# Editing a minibinder against HxlR

A phenylalanine flanked by an arginine and an asparagine marks the binding site on HxlR, a bacterial helix-turn-helix transcriptional activator. Around it lie further basic side chains and a proline-rich loop. The binder was a 75-residue miniprotein. All structures here were modeled, and every effect on binding is a prediction drawn from them, not a measurement.

Target sequence: MNSNCNILEFKNKEYACTFEITIDLIGGKWKPLIIWHLGTKGTQRFNELKKLIPKITQKMLTQQLRELESDDLVNRKVYPQVPPKVEYSLTDLGKSLMPILSMMCKWGEDYYELITL

Starting binder: MIDKLLEILGEYLGDNPKVIEKVSDKYLIVLIDGKEYRVYFVEAEVLVFFEGKLKLEMDYDSEEDEIDPRVTLYN

The two are predicted to dock like this:
């Protein structure tokens, strides 16, 4: 209960509580999935990520990765070999979200078992 | 799409960009103000190198065969 006394500023926005910051950073359908796959499968190329999330469009994946990189959750590395390669991985900050995402996954598993049994 | 690529290269790298070679399916060589640039299409991006150094990148929507206007310039 901090909303009444607690105006927080982050990236030029005001927040009533820090939970809202987390939602802004990793909320939505795609960002948690991207972080989850990078955390569980390690470094990935763009097309590898797209295959792991087949419903995402290429435009959306590009946009989501740019936002995650801008928020220091995902590293993007260009290897200037021939031909060049671009790889994505979690930063240390991005990796710190994995325990949270694991709990979300467990909750989802339990919910699925409850509803289908 | 080549026309849009050359337009962008002309905006950021110099005058009168011209594709002078297509190296198999690997890359294009584009001549701009006497400099030869290598242009690669890599998954969802176009990467432009000069003398082995990344100089320019842009998003490439391979599903629509369109270059996204978002461009990043490197020193």
């Amino acid at each position: 209960m901090n909303s009444n006394c607690n105006i927080l500023e982050f990236k030029n926005k005001e927040y009533a509580c820090t939970f809202e910051i987390t939602i802004d950073l990793i909320g939505g359908k795609w960002k948690p999935l991207i972080i989850w796959h990078l955390g569980t499968k390690g470094t990935q190329r763009f097309n590898e990520l797209k295959k792991l999330i087949p419903k995402i469009t290429q435009k959306m994946l590009t946009q989501q990765l740019r936002e995650l990189e801008s928020d220091d959750l995902v590293n993007r590395k260009v290897y200037p070999q021939v031909p060049p390669k671009v790889e994505y991985s979690l930063t240390d900050l991005g990796k710190s979200l994995m325990p949270i995402l694991s709990m979300m996954c467990k909750w989802g598993e339990d919910y699925y078992e409850l509803i289908t049994l | 799409m080549i026309d849009k690529l050359l337009e962008i290269l002309g905006e950021y790298l110099g005058d009168n960009p011209k594709v002078i070679e297509k190296v198999s399916d690997k890359y294009l060589i584009v001549l701009i103000d006497g400099k030869e640039y290598r242009v690669y299409f890599v998954e969802a991006e176009v990467l432009v190198f000069f003398e082995g150094k990344l100089k320019l990148e842009m998003d490439y929507d391979s599903e629509e065969d369109e270059i996204d206007p978002r461009v990043t310039l490197y020193n």

The binder met the site mainly through three strands and nearby loops. Each step edited the template, meaning the best design so far, and was compared with it. Edited residues always belong to the binder, and their partners on HxlR are marked as the target's.

## 1. Lys4→Arg

Lys4, in the first helix, had no lasting contact with the target. Predicted binding was essentially unchanged, and the template was kept. Arginine made no steady contact either, as might be expected of a charge-preserving swap away from the interface.

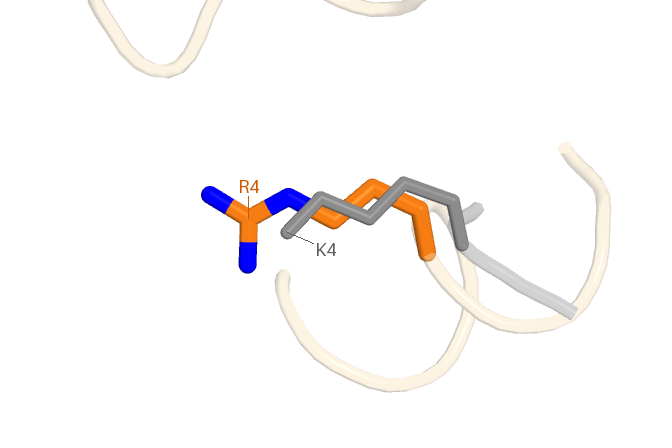
Lys4→Arg, with the old side chain gray and the new one orange; target residues, blue in the close-ups, are too distant to appear here. Each close-up shows one of several predicted models, with close polar atoms joined by dashes; a bond that most other predictions lack is treated as absent in the text.

## 2. Glu43→Lys/Glu63→Lys

Loop residue Glu43 lay against target Arg45, Phe46 and Asn47, forming a salt bridge with the arginine and hydrogen bonds to the backbone of the other two. Glu63, in another loop, paired with target Lys50 and rested on target Gln58.

The edits were predicted to diminish binding sharply and were discarded. No reliable bound arrangement emerged. Placing positive charges opposite basic residues probably caused repulsion, though neither lysine could be blamed individually.

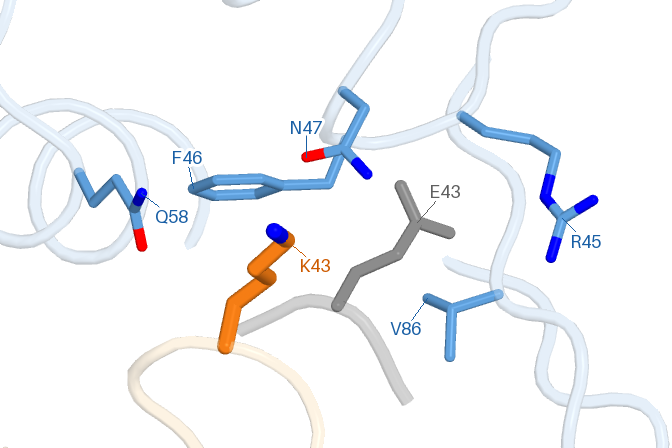
Glu43→Lys beside target Arg45, Phe46, Asn47 and Gln58.

## 3. Asp68→Leu

Asp68 sat in a loop without a steady target partner. The variant was predicted to bind better and became the template. Leu68 packed against target Lys59. A lysine has a hydrocarbon stem beneath its charged tip, and covering that stem likely supplied the gain.

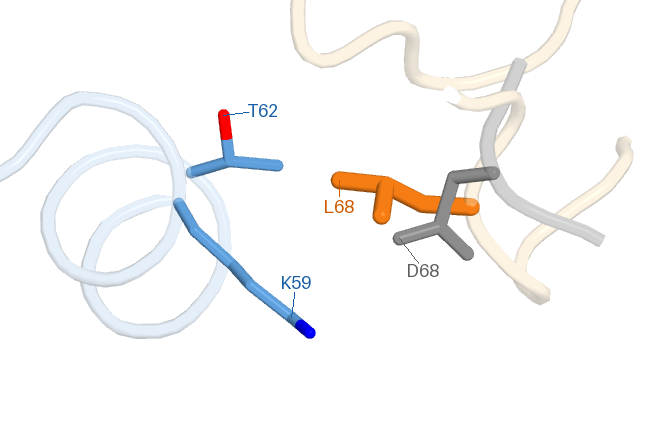
Asp68→Leu with target Lys59 and Thr62.

## 4. Glu43→Gln/Glu66→Pro

Glu43 was hydrogen-bonded to the backbone of target Phe46 and Asn47 and also touched target Arg45. Glu66, in the sixth strand, only grazed target Lys59.

Computed binding went down steeply, the binder could not be placed with confidence, and the pair was dropped. Glutamine lacks the charge that strengthens hydrogen bonds to backbone NH groups, while proline can disrupt a strand. Either could have been responsible.

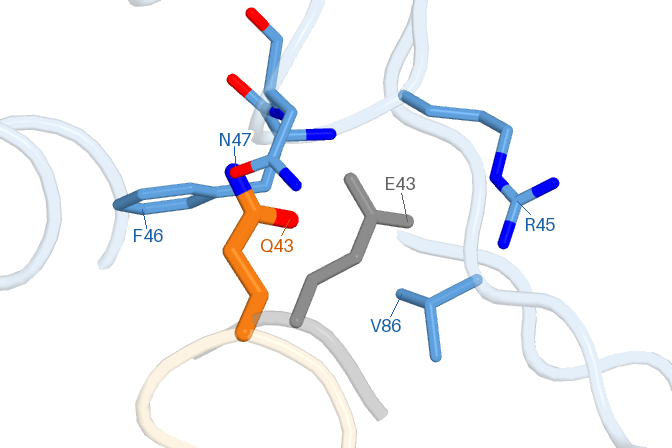
Glu43→Gln, with the variant laid onto the earlier design's pose, near target Arg45, Phe46 and Asn47.

## 5. Glu45→Phe/Glu63→Leu

Glu45, in the fourth strand, formed salt bridges with target Arg66 and Arg76, hydrogen-bonded to target Tyr88 and touched target Val86. Glu63 contacted target Lys50 and Gln58.

The variant was predicted to bind about as well as the template, which stayed. Phe45 packed against target Phe46, Arg76 and Val86, whereas Leu63 found no steady partner. Hydrogen bonding to target Gln58 shifted from binder Tyr60 and Ser62 to Asp61, and binder Asp65 paired with target Lys59. These gains may have offset the losses, so neither glutamate appeared indispensable.

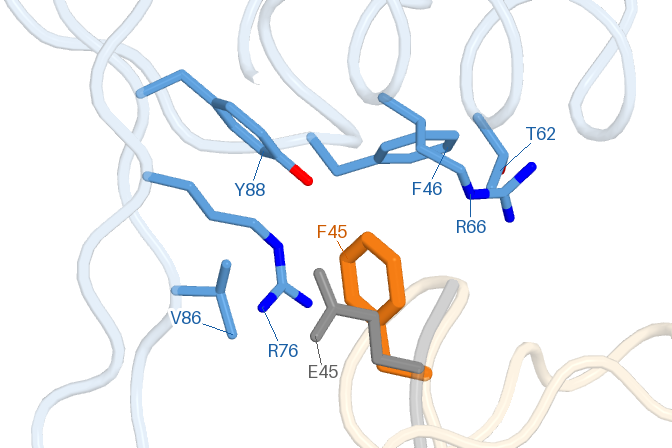
Glu45→Phe among target Phe46, Arg66, Arg76, Val86 and Tyr88.

## 6. Ala44→Asn

Ala44, a loop residue, nestled against target Phe46 and Gln58. Computed binding held level, and the edit was not adopted. Asparagine kept both contacts and added a hydrogen bond to target Thr62. However, binder Glu45 lost its packing with target Val86, and binder Glu63 its packing with target Gln58, which perhaps cancelled the benefit.

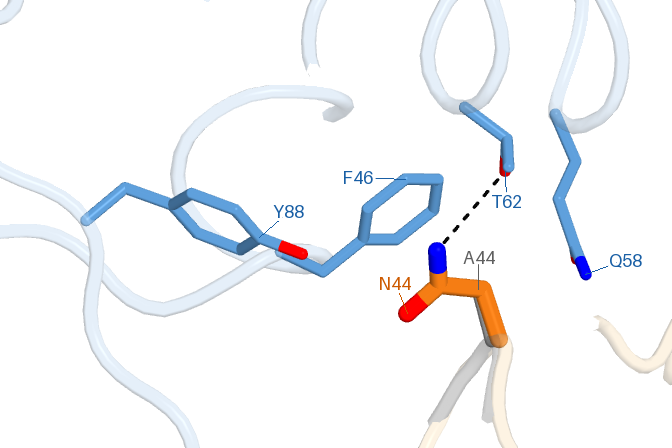
Ala44→Asn with target Phe46, Gln58, Thr62 and Tyr88.

## 7. Pro69→Asp

Pro69 followed Leu68 in its loop and made no persistent target contact. The variant was predicted to bind worse and was set aside. Aspartate also lacked a partner, so the contacts offered no explanation. Proline's rigid ring may have helped hold the loop in shape.

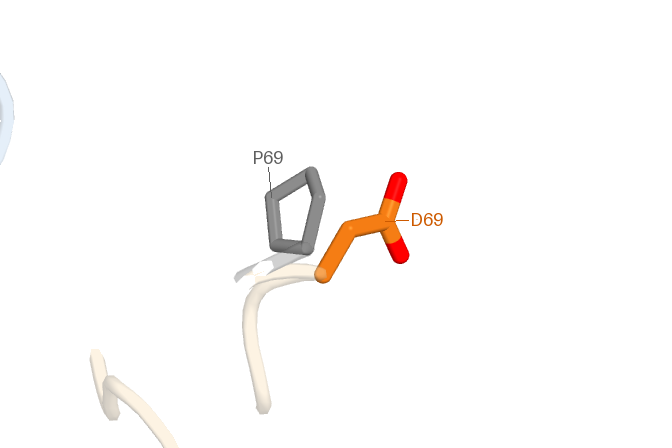
Pro69→Asp, with no target residue near enough to draw.

## 8. Asp15→Glu/Asp61→Asn

Asp15 lay in a loop with no steady target contact, and Asp61, in the fifth strand, brushed target Gln58 and Lys59. Together the edits were predicted to boost binding, and both entered the template. Glu15 remained unengaged, and Asn61 brushed the same residues as before. The contacts neither accounted for the gain nor showed which edit produced it.

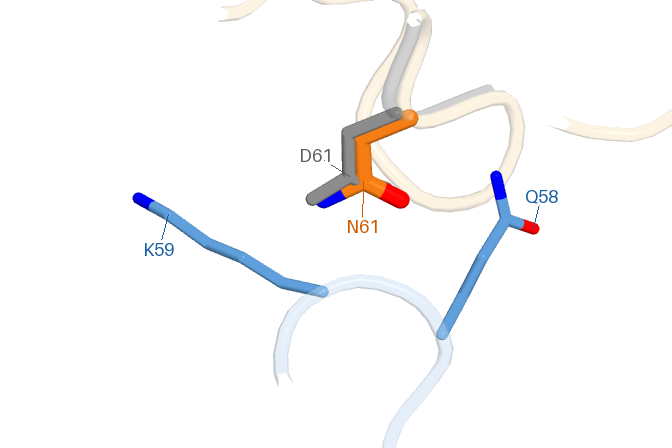
Asp61→Asn next to target Gln58 and Lys59.

## 9. Glu43→Phe

Glu43 held its salt bridge with target Arg45 and its hydrogen bonds to the backbone of target Phe46 and Asn47, with a further hydrogen bond to that asparagine. Computed binding went down by a large margin, and the edit was rejected.

Phe43 still packed against target Phe46 and Asn47, and its backbone hydrogen-bonded to target Gln58, but the carboxylate's bonds were gone. Binder Ala44 also left target Gln58. Backbone NH groups at the start of a helix favor an anionic partner, and ring packing was apparently a poor substitute.

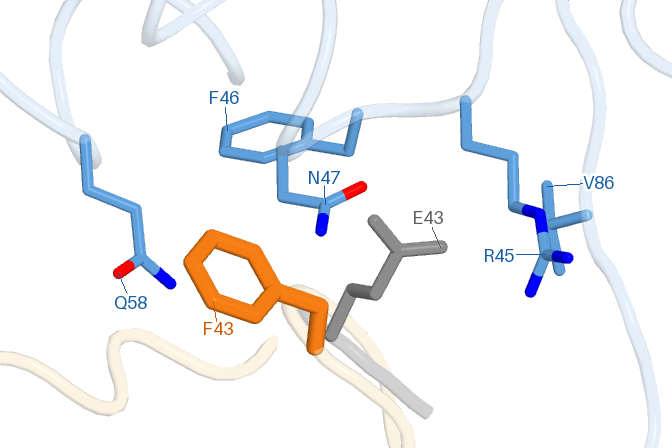
Glu43→Phe against target Arg45, Phe46, Asn47 and Gln58.

## 10. Tyr40→Glu/Tyr60→Phe

Tyr40, in the third strand, lay on target Pro83 and Pro84. Tyr60, in the fifth, hydrogen-bonded through its backbone to target Gln58.

The variant was predicted to bind far worse, with no dependable pose, and was abandoned. Phenylalanine can make the same backbone bond, so suspicion fell more on exchanging a ring suited to prolines for a charge. The pairing left this unproven.

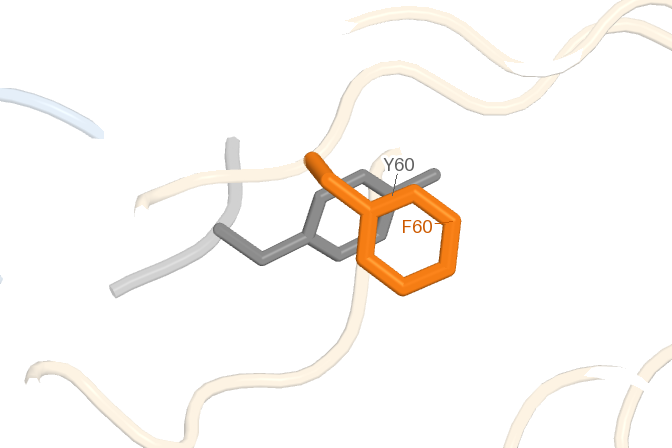
Tyr60→Phe, with no target residue close enough to be shown.

## 11. Leu68→Ile

Leu68 rested on target Lys59. The edit was predicted to diminish binding, so leucine was retained. Ile68 made no steady target contact, and binder Glu63 lost a hydrogen bond to the backbone of target Gln58. Isoleucine branches nearer the backbone and probably could not reach the lysine as well, suggesting that shape mattered alongside hydrophobicity.

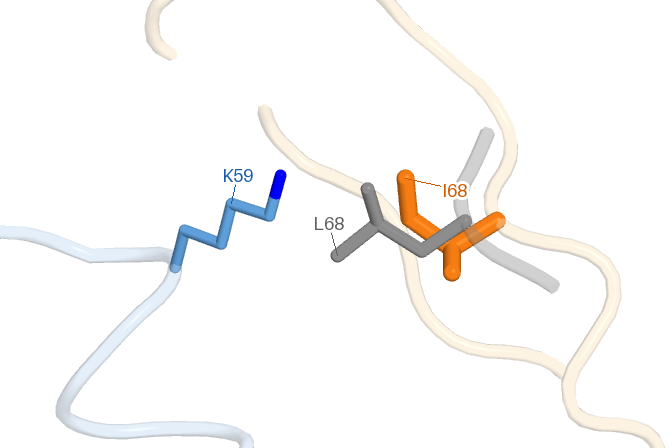
Leu68→Ile opposite target Lys59.

## 12. Phe49→Tyr/Arg70→Lys

Phe49, in the fourth strand, packed against target Pro80 and Pro84. Loop residue Arg70 touched target Arg66 and lay near the like charges of both that residue and target Arg76.

Although both edits were conservative, computed binding went down greatly, and neither was kept. Tyr49 touched target Pro84 but no longer Pro80, while Lys70 stayed against target Arg66. The added hydroxyl may have displaced the ring, but the lysine could also have contributed.

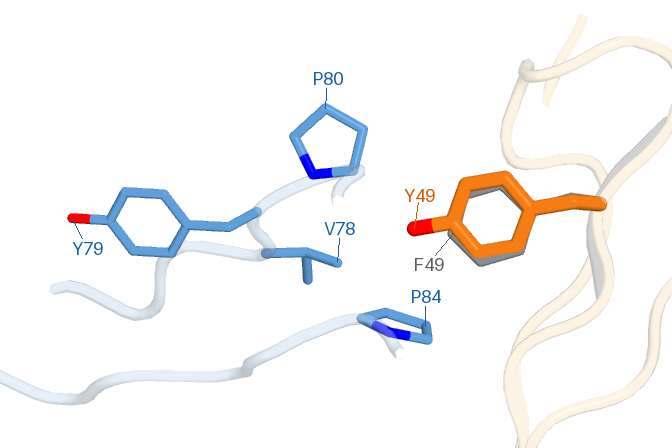
Phe49→Tyr near target Val78, Tyr79, Pro80 and Pro84.

## 13. Glu63→Lys/Arg70→Leu

Glu63 paired with target Lys50 and engaged target Gln58 through packing and a hydrogen bond to its backbone. Arg70 lay against target Arg66, close to target Arg76.

The variant was predicted to bind much worse and was discarded, its placement on the target being uncertain. Repulsion between binder Lys63 and target Lys50 was plausible, as in step 2, but its effect could not be separated from the loss of Arg70.

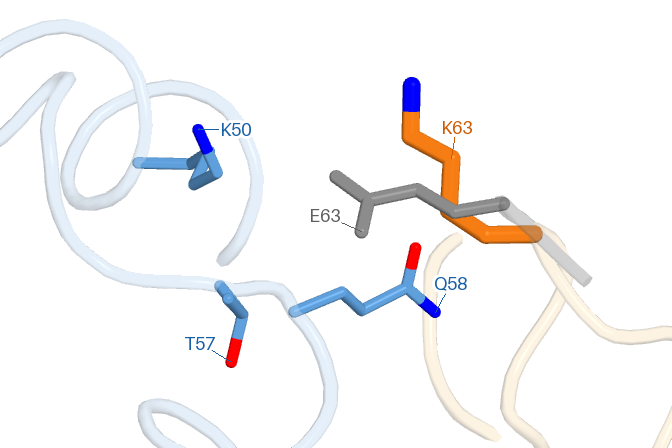
Glu63→Lys with target Lys50, Thr57 and Gln58.

## 14. Leu47→Phe/Asp59→Asn

Leu47, in the fourth strand, touched target Pro84. Asp59, in the fifth, rested on target Thr62 and formed a salt bridge with target Arg66. The pair was predicted to diminish binding strongly, and the template stood.

Phe47 spread across target Val78, Pro84 and Val86, while Asn59 kept only the threonine contact. Binder Glu43 and Glu45 lost hydrogen bonds to target Phe46 and Tyr88, respectively. The broader packing evidently did not make up for the polar losses.

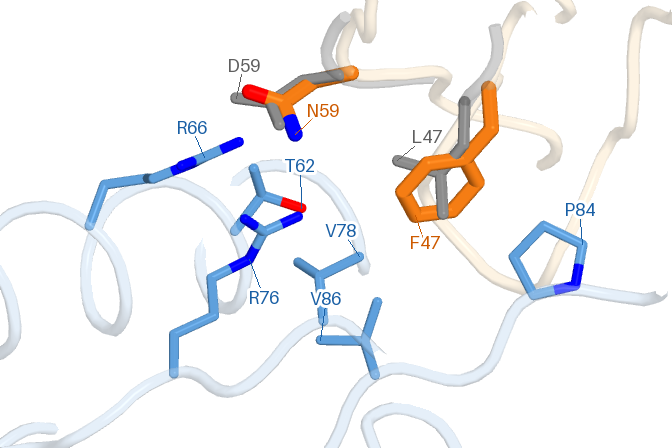
Leu47→Phe/Asp59→Asn among target Thr62, Arg66, Val78, Pro84 and Val86.

## 15. Asp59→Asn

Asp59, the partner of target Thr62 and Arg66, was next edited alone. Computed binding went down heavily, and aspartate was kept. Asn59 still touched the threonine and hydrogen-bonded to the arginine, but formed no salt bridge. Since the two side chains have nearly the same shape, charge was the likely requirement. This edit could have sufficed for the decline in step 14, leaving the effect of Phe47 unresolved.

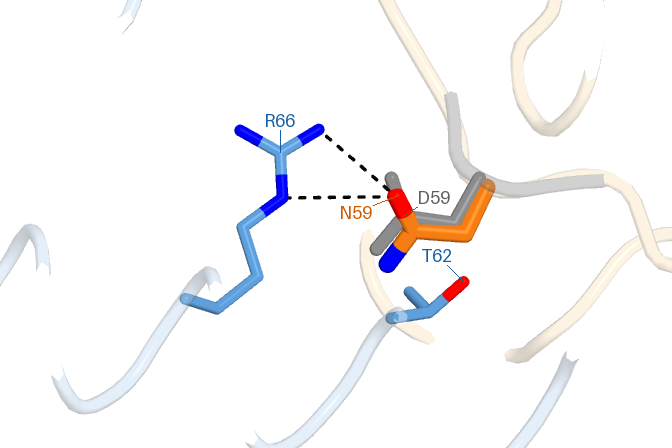
Asp59→Asn facing target Thr62 and Arg66.

## 16. Arg70→Met

Arg70 packed against target Arg66, with its positive charge near that residue and target Arg76. The variant was predicted to bind far worse and was not taken forward.

Met70 made only glancing contact with target Arg66. Binder Leu68 also came away from target Lys59, and binder Glu63 lost its bond to the backbone of target Gln58. Arginine may have supported this stretch of the binder in a way that outweighed any repulsion.

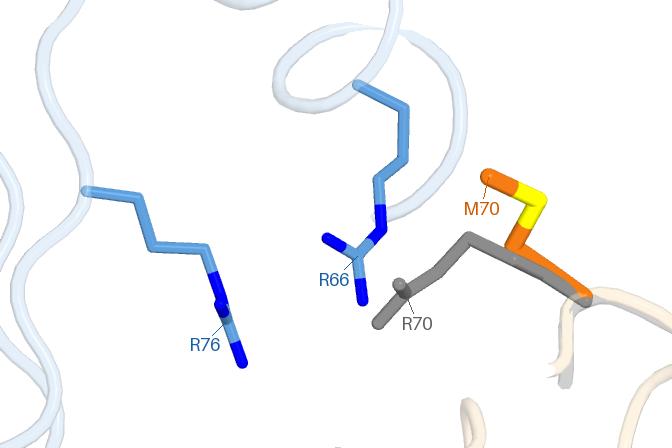
Arg70→Met near target Arg66 and Arg76.

## 17. Glu57→Asp

Glu57, in the fifth strand, formed a salt bridge with target Arg76. The edit was predicted to boost binding and was carried into the template.

Asp57 preserved the bridge with a shorter side chain. Binder Tyr74 gained a hydrogen bond to the same arginine and binder Leu47 reached target Val86, although binder Val42 left target Pro84. The shorter link may have let the sheet settle more favorably.

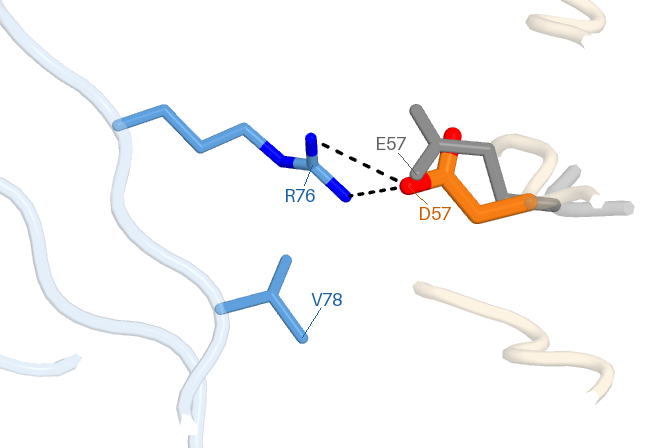
Glu57→Asp with target Arg76 and Val78.

## 18. Met58→Ile/Asn61→Asp

Both positions lay in the fifth strand, where Met58 had no steady target contact and Asn61 skimmed target Gln58 and Lys59. Computed binding went down markedly, and both edits were declined.

Neither position changed its contacts. Elsewhere, binder Tyr40 gained target Pro83, but binder Leu47 lost target Val86 and binder Glu66 lost a salt bridge with target Lys59. An indirect shift of the sheet was possible. The result fit a preference for Asn61 in step 8, though neither step isolated that residue.

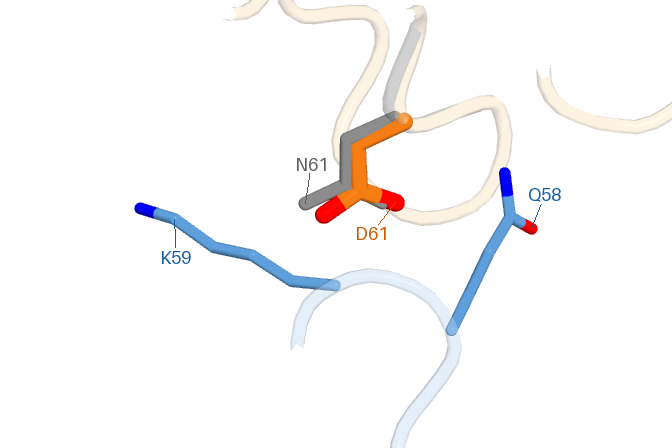
Asn61→Asp beside target Gln58 and Lys59.

## 19. Arg70→Phe

In this template, Arg70 lay near target Arg66 and Arg76 without packing on either. The edit was predicted to diminish binding severely and was rejected.

Phe70 packed against target Arg66, but binder Glu45 lost its salt bridge with that residue. Binder Glu66 parted from target Lys59, and binder Leu47 from target Val86. Arg70's own contacts did not explain its value. As with methionine, replacing it seemed to unsettle other parts of the interface.

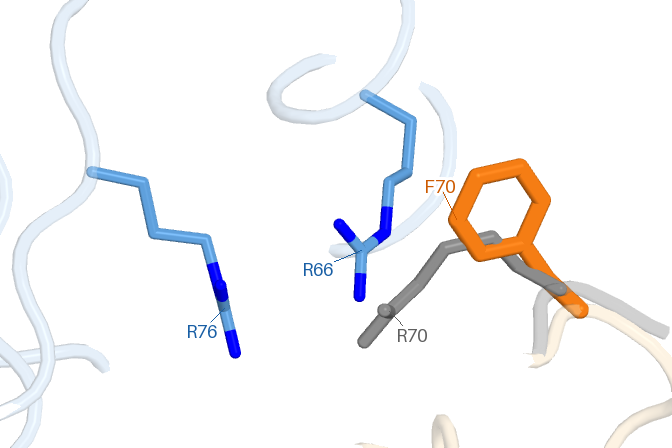
Arg70→Phe alongside target Arg66 and Arg76.

## The best design and what HxlR favors

The best design came from step 17 and carried Asp15→Glu/Glu57→Asp/Asp61→Asn/Asp68→Leu. It was predicted to bind far better than the starting binder, with a confidently modeled interface.

Final binder: MIDKLLEILGEYLGENPKVIEKVSDKYLIVLIDGKEYRVYFVEAEVLVFFEGKLKLDMDYNSEEDEILPRVTLYN

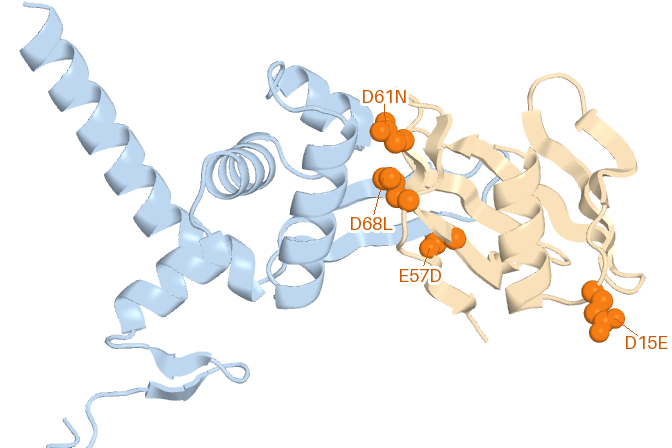
The final complex, with the target pale blue, the binder pale orange and the side chains that differ from the start as orange spheres.

The predictions favored well-placed acids against this basic site. The clearest cases were binder Glu43, engaging target Arg45 and the backbone of target Phe46 and Asn47, and binder Asp59, paired with target Arg66. At binder position 57, aspartate suited target Arg76 better than glutamate. Binder Glu45 and Glu63 added salt bridges but could be replaced together by nonpolar residues at little predicted cost.

Nonpolar contacts appeared to depend on shape. Leucine at binder position 68, lying on target Lys59 and Thr62, was preferred to isoleucine or aspartate. Binder Tyr40, Leu47 and Phe49 covered the target's proline-rich loop around Pro84, although none was tested alone.

The models argued against removing the charge at binder positions 43 and 59 and, less directly, against placing lysines opposite the target's basic residues. They also favored keeping binder Pro69 and Arg70, even though the proline had no steady target contact and the arginine sat near like charges.